Fitting a nanobody to a helical site on a DtxR family repressor

A surface that mixes exposed hydrocarbon with charged side chains poses a chemical problem: a binder must cover the nonpolar parts while leaving each polar group either water or a partner. The largely helical site considered here belongs to an iron (metal) dependent repressor of the DtxR family from Pseudobutyrivibrio. All structures and outcomes below come from computed predictions of the interface, and none from measurement.

Target sequence: MNKASEDYIKNIYILKQDKAHLHSVDLAKELGLSRASVSRAMSNLRKDNIIVMKEDGEIEFTIKGQKIAEVIIDKYVTLTGFLQDVAGVDEETAKEDACKIEHYISDDTYAGIKQFIIAHPEL

Starting nanobody: QVQLVESGGGLVQPGGSLRLSCAASSSLFIFYEMGWYRQAPGKERESVASHKGGGSTNYADSVKGRFTISRDNAKNTVYLQMNSLKPEDTAVYYCTTLGYIGPRPSWGQGTQVTVSS

Backbone model:
Amino acid sequence: MNKASEDYIKNIYILKQDKAHLHSVDLAKELGLSRASVSRAMSNLRKDNIIVMKEDGEIEFTIKGQKIAEVIIDKYVTLTGFLQDVAGVDEETAKEDACKIEHYISDDTYAGIKQFIIAHPEL
Amino acid sequence: QVQLVESGGGLVQPGGSLRLSCAASSSLFIFYEMGWYRQAPGKERESVASHKGGGSTNYADSVKGRFTISRDNAKNTVYLQMNSLKPEDTAVYYCTTLGYIGPRPSWGQGTQVTVSS
């Protein structure tokens, strides 16, 4: 799955934490993106069985989509914390850098990082 | 690791109310399911309430209808409104992160709630 799709999934997850009912128009407004770009992205996520859209345009994750979103968010949160604790950068820097690397880091490298954090509770 | 700080505990008469707050040190707060636990002297720590970011809540049977968990994602804060307090609610109340997001849960240091005549 490419970076653009993962970024859309992450942002849907974030906005659904604050909104009981998230619509594609809200996604476009909140992200500052054209409605055409958002419509294309939602169509692709729907084709991949990651989301469903109701008749009124409300977006819901499928079971598959929710699991994918949770993996993406887990990587983001874990990498942000890792960079803060190990590199000593502030939270805003760590969040920005986590966003840059989370899409390109291999699953094996991520798993190793997570195991290191678990084994070192003093961090 | 997110730091959690509880506040709002104190001494209150039976039937009274308190509102506990738990402030998180990180804007990543929005990704966490949050929970309140309590531990009375000589007893095991027990779950009181939990709140997912999307609004789903759960409560222990002993507090249903009396306690309300809520959150303010903009302030990185979770609340526990405790009404109709009883002596058996006396405990140290802890805020915690729950669920699968992140490598490990975080716990606050606790705030004492005492319900006594």
């Amino acid at each position: 799955m490419n970076k653009a799709s993962e970024d859309y999934i992450k942002n849907i997850y974030i906005l659904k934490q604050d909104k009981a009912h998230l619509h594609s128009v809200d996604l476009a407004k909140e992200l500052g993106l054209s409605r055409a770009s958002v419509s294309r992205a939602m169509s692709n996520l729907r084709k991949d069985n990651i989301i469903v859209m109701k008749e009124d345009g409300e977006i819901e994750f499928t079971i598959k989509g929710q699991k994918i979103a949770e993996v993406i968010i887990d990587k983001y949160v874990t990498l942000t914390g890792f960079l803060q604790d190990v590199a000593g950068v502030d939270e805003e820097t760590a969040k920005e850098d986590a966003c840059k690397i989370e899409h390109y880091i291999s699953d094996d490298t991520y798993a190793g990082i997570k195991q290191f954090i678990i084994a070192h509770p003093e961090l | 690791q997110v730091q959690l700080v509880e506040s709002g505990g104190g001494l209150v008469q039976p039937g009274g109310s308190l509102r506990l707050s738990c402030a998180a040190s990180s804007s990543l707060f929005i990704f966490y399911e949050m929970g309140w636990y309590r531990q009375a002297p000589g007893k095991e720590r027990e779950s009181v309430a939990s709140h997912k970011g999307g609004g789903s809540t759960n409560y222990a049977d002993s507090v249903k209808g009396r306690f309300t968990i809520s959150r303010d994602n903009a302030k990185n804060t979770v609340y526990l409104q405790m009404n109709s307090l009883k002596p058996e609610d006396t405990a140290v109340y802890y805020c915690t992160t729950l669920g699968y997001i992140g490598p490990r849960p975080s716990w606050g240091q606790g705030t004492q709630v005492t319900v006594s005549s």

Residues are numbered sequentially along each chain, without an antibody numbering scheme. Mutations are always in the nanobody, whose binding loops are CDR1, CDR2 and CDR3. Each variant is compared with the working design, meaning the best so far, which is initially the starting nanobody.

Variant 1. F31D replaces a CDR1 phenylalanine that rests against target Y13, I14, I73, Y76 and V77. The mutation is predicted to destabilize the complex severely and is dropped. No reliable binding geometry emerges, so new contacts cannot be described. The likely cost is trading a nonpolar ring for a carboxylate, which would have to shed water to enter this hydrophobic patch.

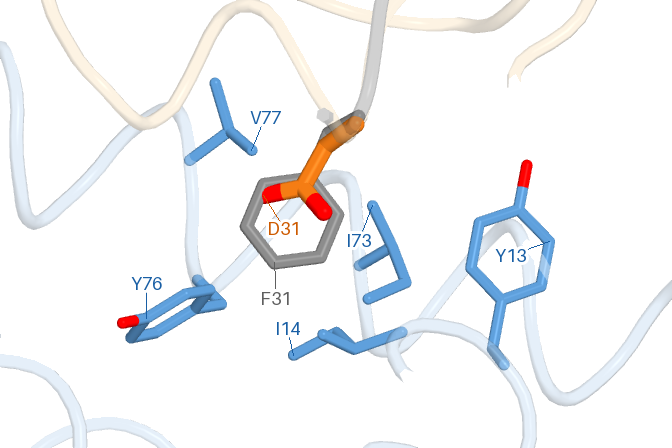
F31D beside target Y13, I14, I73, Y76 and V77, with the old side chain gray, the new one orange and target residues blue. In every panel, a dashed line is a polar contact in that particular model; the text counts only contacts that most of the models share.

Variant 2. G54P puts proline in place of a CDR2 glycine that grazes target K16 and Q17. The modelled interface is about as good as before, and G54 stays. Proline lies against target Q17 and A20, while binder E33 comes near the similarly charged target E70. Added packing and repulsion may offset each other.

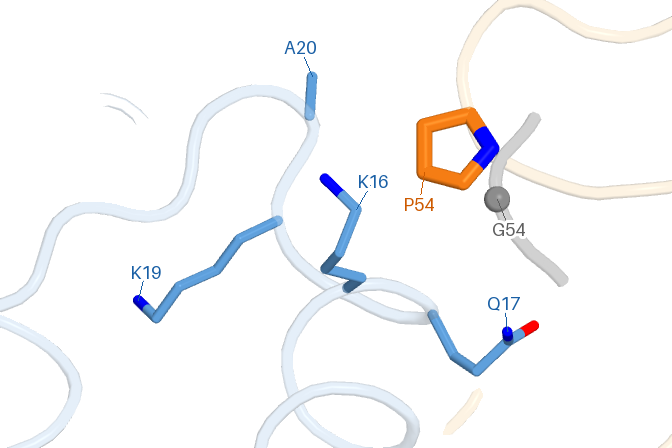
G54P with target K16, Q17, K19 and A20.

Variant 3. P103Y alters a CDR3 proline that contacts target T78, K114 and I117. It is expected neither to help nor to hurt, and is not adopted. Tyrosine keeps the contact with I117, reaches target G81 and F82, and hydrogen bonds to D85, but leaves T78 and K114. It seems to exchange one set of contacts for another of similar worth.

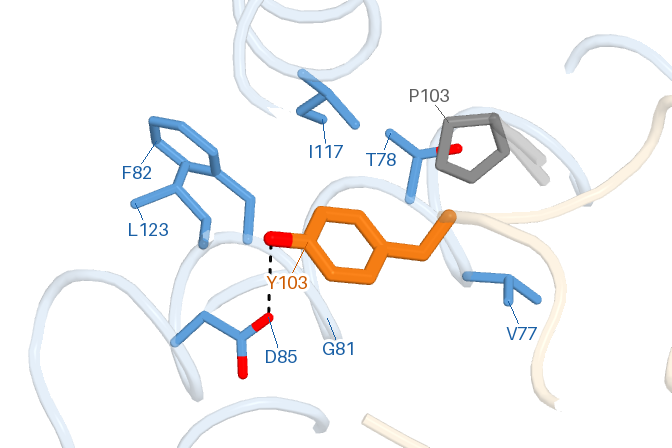
P103Y with target T78, G81, F82, D85 and I117.

Variant 4. I101Y introduces an aromatic ring where a CDR3 isoleucine meets target E70, I73, D74 and V77. The modelled interface deteriorates, so I101 remains. Of these partners, tyrosine touches only D74 and V77. Binder G102 loses its backbone hydrogen bond to target D74, and binder P103 leaves target T78 and K114, although binder R104 gains a bond to the backbone of target L123. The larger ring probably disturbs the seating of the loop.

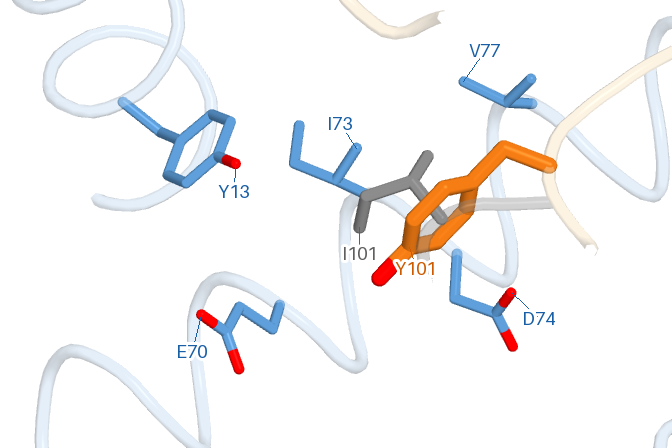
I101Y with target E70, I73, D74 and V77.

Variant 5. G54Y gives a large side chain to the glycine that skims target K16 and Q17. Predicted stability is essentially unchanged, and the working design keeps glycine. Tyrosine leans on K16, and the backbones of binder Y54 and G55 hydrogen bond to those of target K16 and Q17, respectively. Binder F31, however, loses touch with target Y13, so a gain in one loop may be paid for in another.

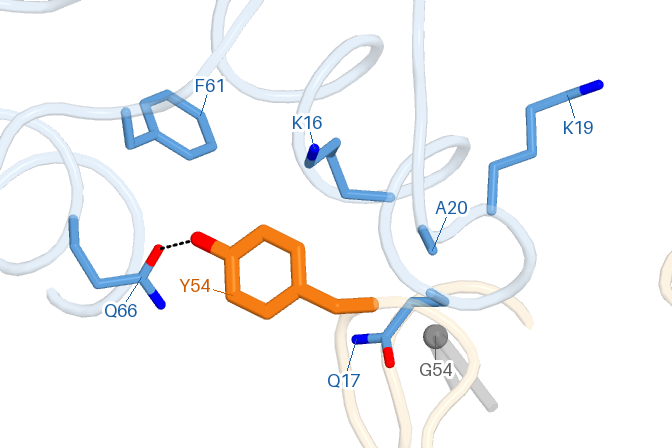
G54Y with target K16, Q17, K19 and A20.

Variant 6. F31I substitutes a branched aliphatic side chain for the ring lying on target Y13, I14, I73, Y76 and V77. The predicted effect is neutral, and the mutation is not carried forward. Isoleucine retains all these partners except Y13. Binder I30 now meets target Q17 and D18, and binder R104 bonds to the backbone of target L123, while binder I101 leaves target E70. The patch apparently accepts a nonpolar residue without a ring.

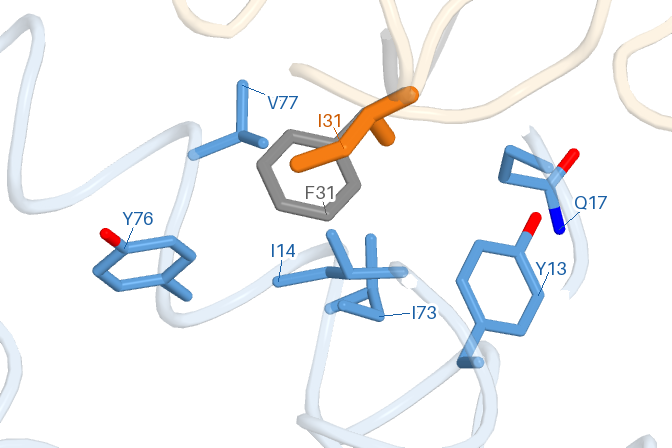
F31I with target Y13, I14, I73, Y76 and V77.

Variant 7. G53P restricts the CDR2 backbone at a glycine in faint contact with target Q17. The modelled interface neither improves nor deteriorates, and G53 is retained. Proline makes the same marginal contact, suggesting that the loop tolerates the restraint but gains nothing from it.

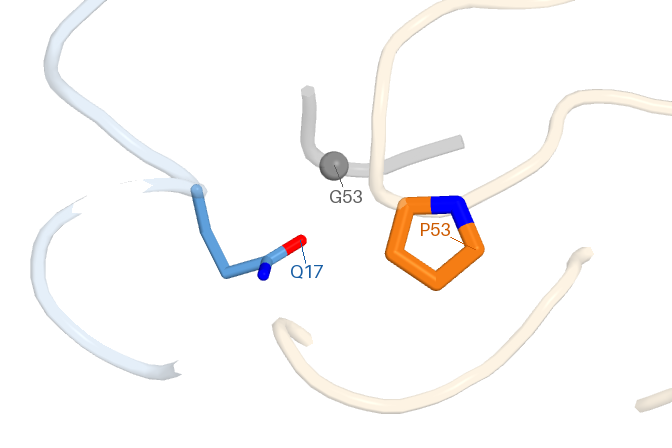
G53P with target Q17.

Variant 8. G53Q places a long polar side chain at that same glycine, on the fringe of target Q17. This is expected to hurt and is set aside. Glutamine rests on Q17 and hydrogen bonds to its backbone, and binder K52 gains a salt bridge with target E70, while binder P103 parts from target K114. These mostly favorable-looking changes do not explain the result.

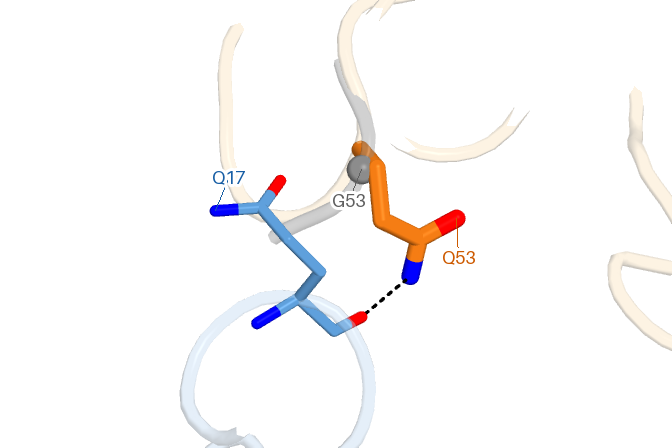
G53Q with target Q17.

Variant 9. Y32P replaces a CDR1 tyrosine that only brushes target V77. The modelled interface deteriorates sharply, and Y32 stays. The variant cannot be placed on the target with confidence. Since tyrosine offers so little direct contact, the cause may lie within the nanobody: proline removes both the ring and the backbone NH, and could distort the loop that presents binder F31.

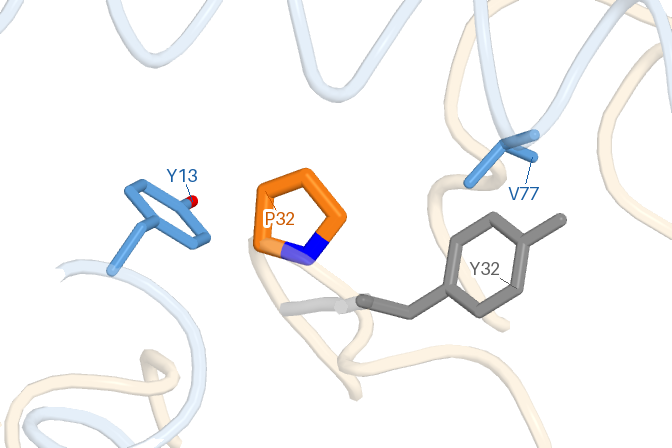
Y32P, laid onto the earlier design's pose, with target Y13 and V77.

Variant 10. F31E brings glutamate to the position where phenylalanine contacts target Y13, I14, I73, Y76 and V77. It is expected to hurt greatly and is discarded. As with aspartate, the prediction yields no trustworthy arrangement of the complex. An extra methylene does not rescue the acid, which, given that isoleucine is tolerated, points to charge as the problem.

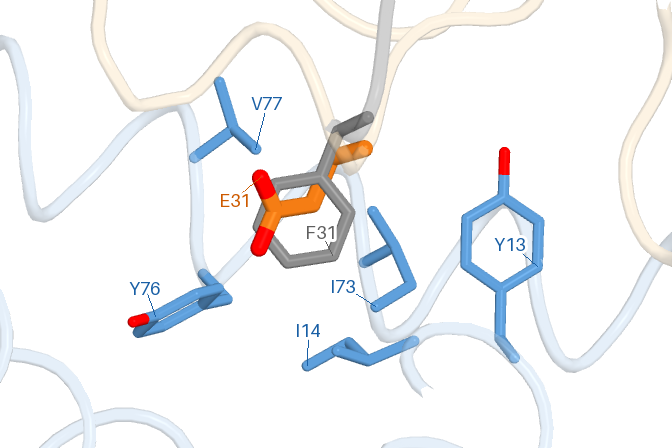
F31E with target Y13, I14, I73, Y76 and V77.

Variant 11. S26H exchanges a CDR1 serine that hydrogen bonds to target E91 for histidine. The change is predicted to destabilize the complex, so serine is kept. Histidine touches E91 without bonding to it. Binder framework residue N73 also loses its hydrogen bond to target D18, while binder Y100 settles against target D74. The new packing probably fails to repay the lost polar interactions.

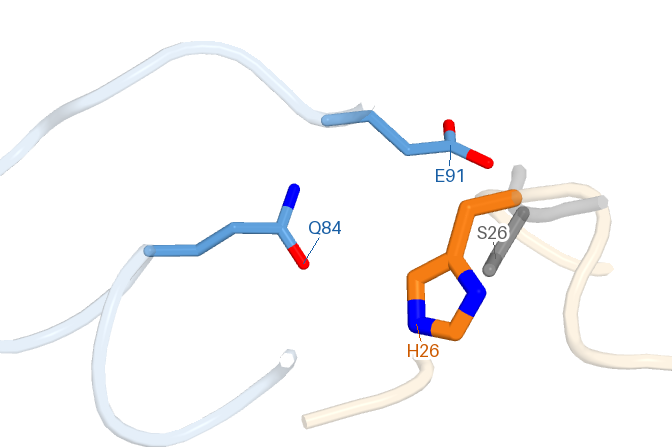
S26H with target Q84 and E91.

Variant 12. S27R changes the next serine, which hydrogen bonds to target E91 and K95 through its side chain and to E91 through its backbone. The modelled interface deteriorates, and S27 remains. Arginine preserves the backbone bond and forms a salt bridge with target E92, but gives up the hydroxyl's bonds and brings positive charge near K95. A small hydroxyl, able both to donate and to accept, likely suits these mixed charges better.

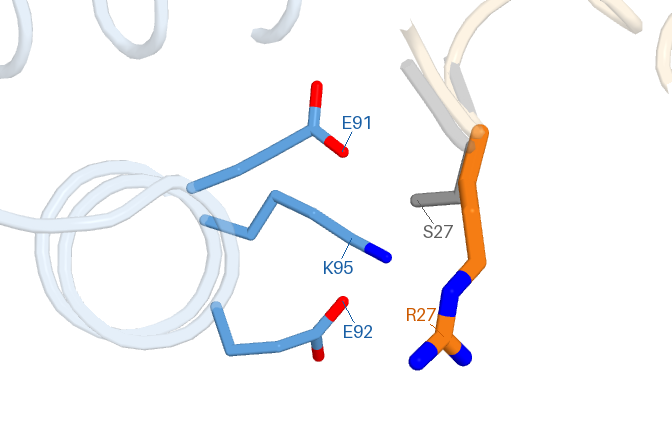
S27R with target E91, E92 and K95.

Variant 13. Y100P puts proline at a CDR3 tyrosine that lightly touches target D74 and K114. The mutation is predicted to stabilize the complex and enters the working design. Proline sits against target E70, binder Q1 gains contact with target L123, and binder R104 hydrogen bonds to the L123 backbone. Besides adding packing, proline may hold CDR3 in a shape that fits the site.

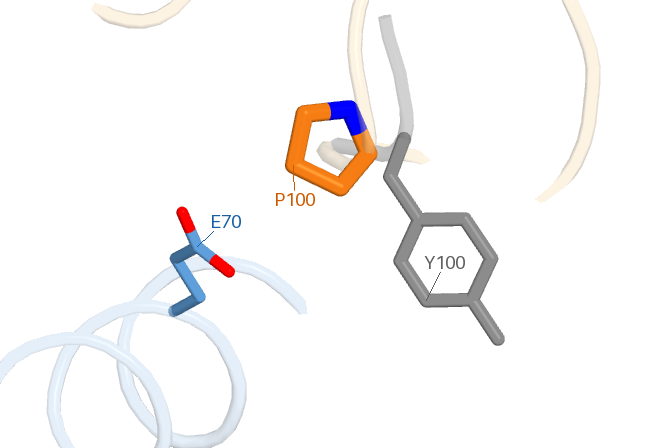
Y100P with target E70.

Variant 14. L28P, made in the design now carrying Y100P, replaces a CDR1 leucine nestled among target Y76, V77, T80 and K95. It is predicted to destabilize the complex strongly and is rejected. Proline reaches only V77. Binder S26 also loses its bond to target E91, and binder Q1 leaves target L123. Leucine's reach probably matters here, and proline may also bend the neighboring backbone.

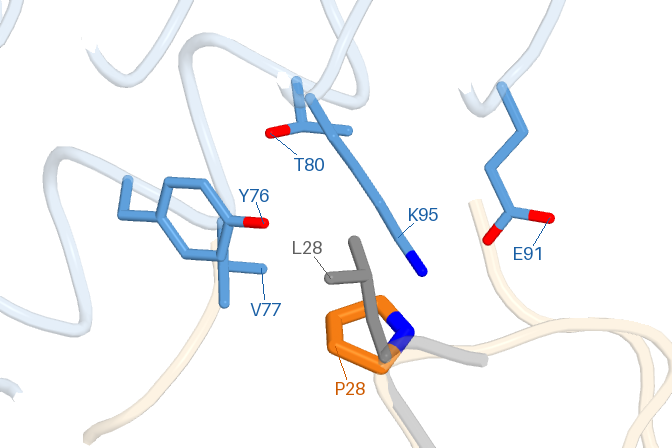
L28P with target Y76, V77, T80, E91 and K95.

Variant 15. P103Q swaps the proline lying against target T78, K114 and I117 for a flexible amide side chain. This is expected to hurt, and P103 stays. Glutamine moves onto target V77 and bonds to its backbone. Binder P100 shifts from target E70 to V77, and binder Q1 loses target D85 and L123, though binder R104 gains a bond to the backbone of target P121. Both proline and tyrosine cover target I117, so losing that nonpolar contact may contribute.

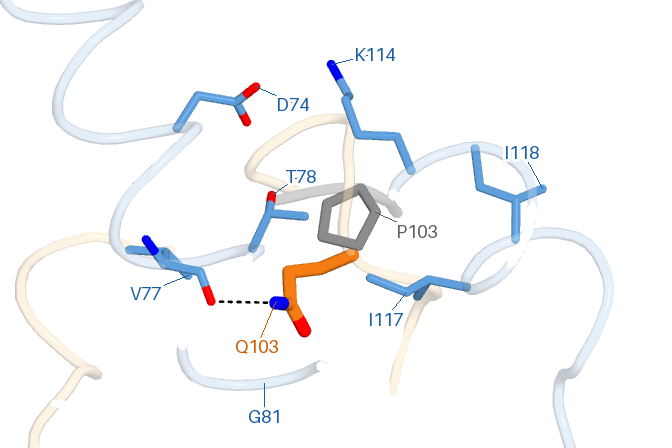
P103Q with target V77, T78, K114 and I117.

Variant 16. R104K alters a CDR3 arginine that hydrogen bonds to the backbone of target I117 and L123 and rests on P121. Predicted stability holds about level, and arginine is retained. Lysine lies against I117 and still bonds to its backbone, without the other contacts. A long, positively charged donor that reaches this backbone appears sufficient.

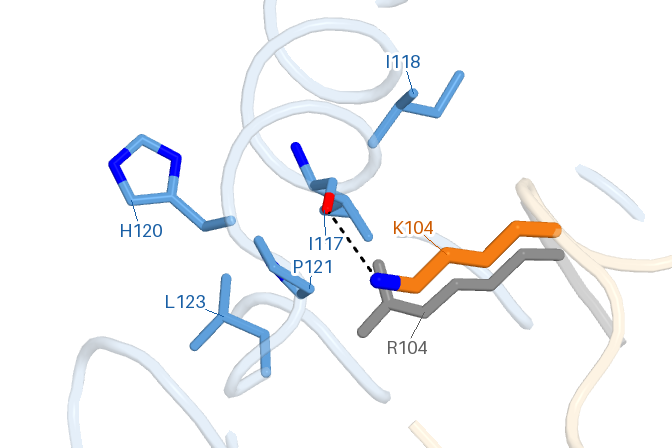
R104K with target I117, P121 and L123.

Variant 17. F31V places a small branched side chain where phenylalanine spans target Y13, I14, I73, Y76 and V77. The modelled interface improves, and F31V joins Y100P in the working design. Valine touches just Y13 and I73, while binder I30 gains contact with target D18 and binder Q1 with target I117. A compact nonpolar residue may let its neighbors settle more comfortably. The contacts do not show why valine helps where isoleucine, tested before Y100P, is neutral.

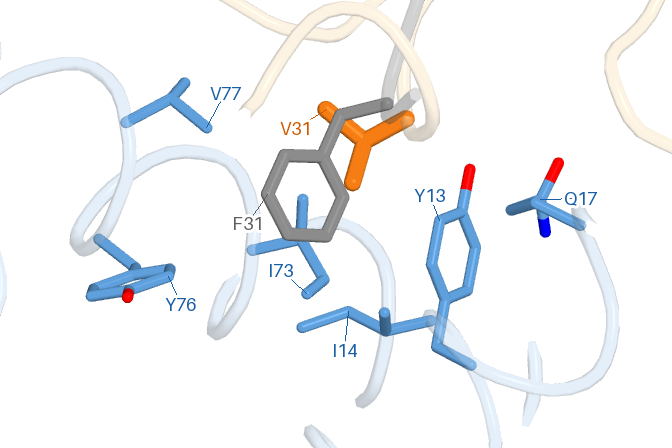
F31V with target Y13, I14, I73, Y76 and V77.

Variant 18. R104V substitutes valine for the arginine, which now bonds to the backbone of target I117, H120 and L123 and contacts P121. It is expected to hurt substantially, so the working design stands. Valine merely grazes target I118. Binder P103 loses target T78, and binder Q1 trades its packing against target I117 and L123 for a bond to the P121 backbone. Unlike lysine, valine has neither reach nor a side-chain donor, which likely accounts for the difference.

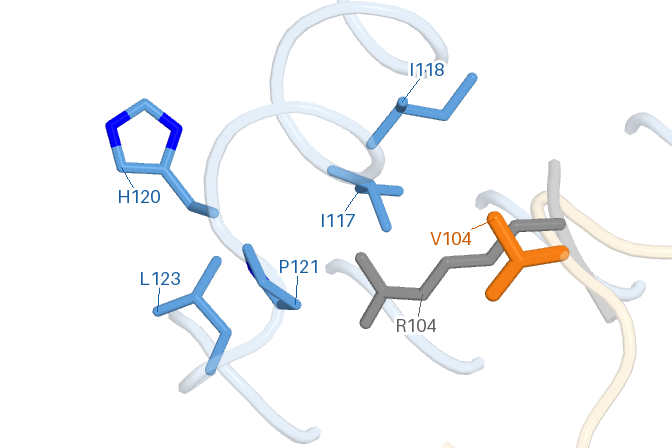
R104V with target I117, I118, H120, P121 and L123.

The best design overall carries F31V/Y100P, and its modelled interface is confidently predicted and greatly improved over the start.

Final nanobody: QVQLVESGGGLVQPGGSLRLSCAASSSLFIVYEMGWYRQAPGKERESVASHKGGGSTNYADSVKGRFTISRDNAKNTVYLQMNSLKPEDTAVYYCTTLGPIGPRPSWGQGTQVTVSS

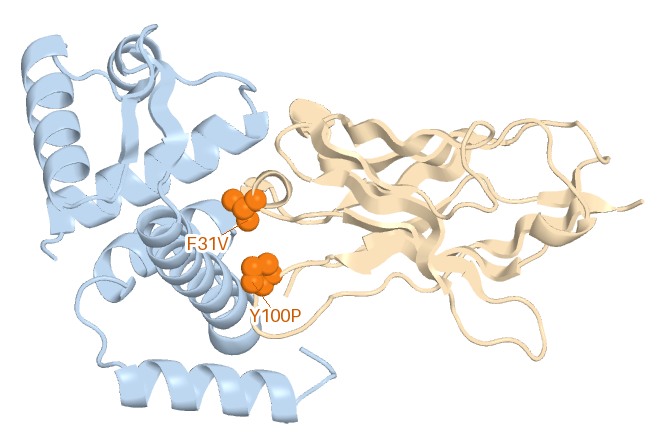
The whole final complex, with the target pale blue, the binder pale orange and the side chains changed by F31V/Y100P as orange spheres.

For this target, the predictions favor a nonpolar center: binder L28 against target Y76, V77 and T80, binder V31 against target Y13 and I73, and binder I101 against target I73 and V77. Position 31 accepts hydrophobic side chains of different sizes, with valine preferred in the Y100P background. In CDR3, proline is favored at 100, and either proline or tyrosine at 103 can cover target I117.

Around that center, the predictions favor well-matched hydrogen bonds. Small serines at binder 26 and 27 suit target E91, with S27 also serving target K95, and the backbone of binder G102 meets target D74. Binder 104 calls for a long cationic donor, arginine or lysine, directed at the backbone near the target's C terminus. The mutations tried at binder 53 and 54 offer no predicted gain.

The models disfavor acids at binder 31, proline at 28 or 32 and valine at 104 most strongly, followed by histidine at 26, arginine at 27, tyrosine at 101 and glutamine at 53 or 103. Several of these create new contacts, so a mutation is best judged by its predicted effect on the whole interface.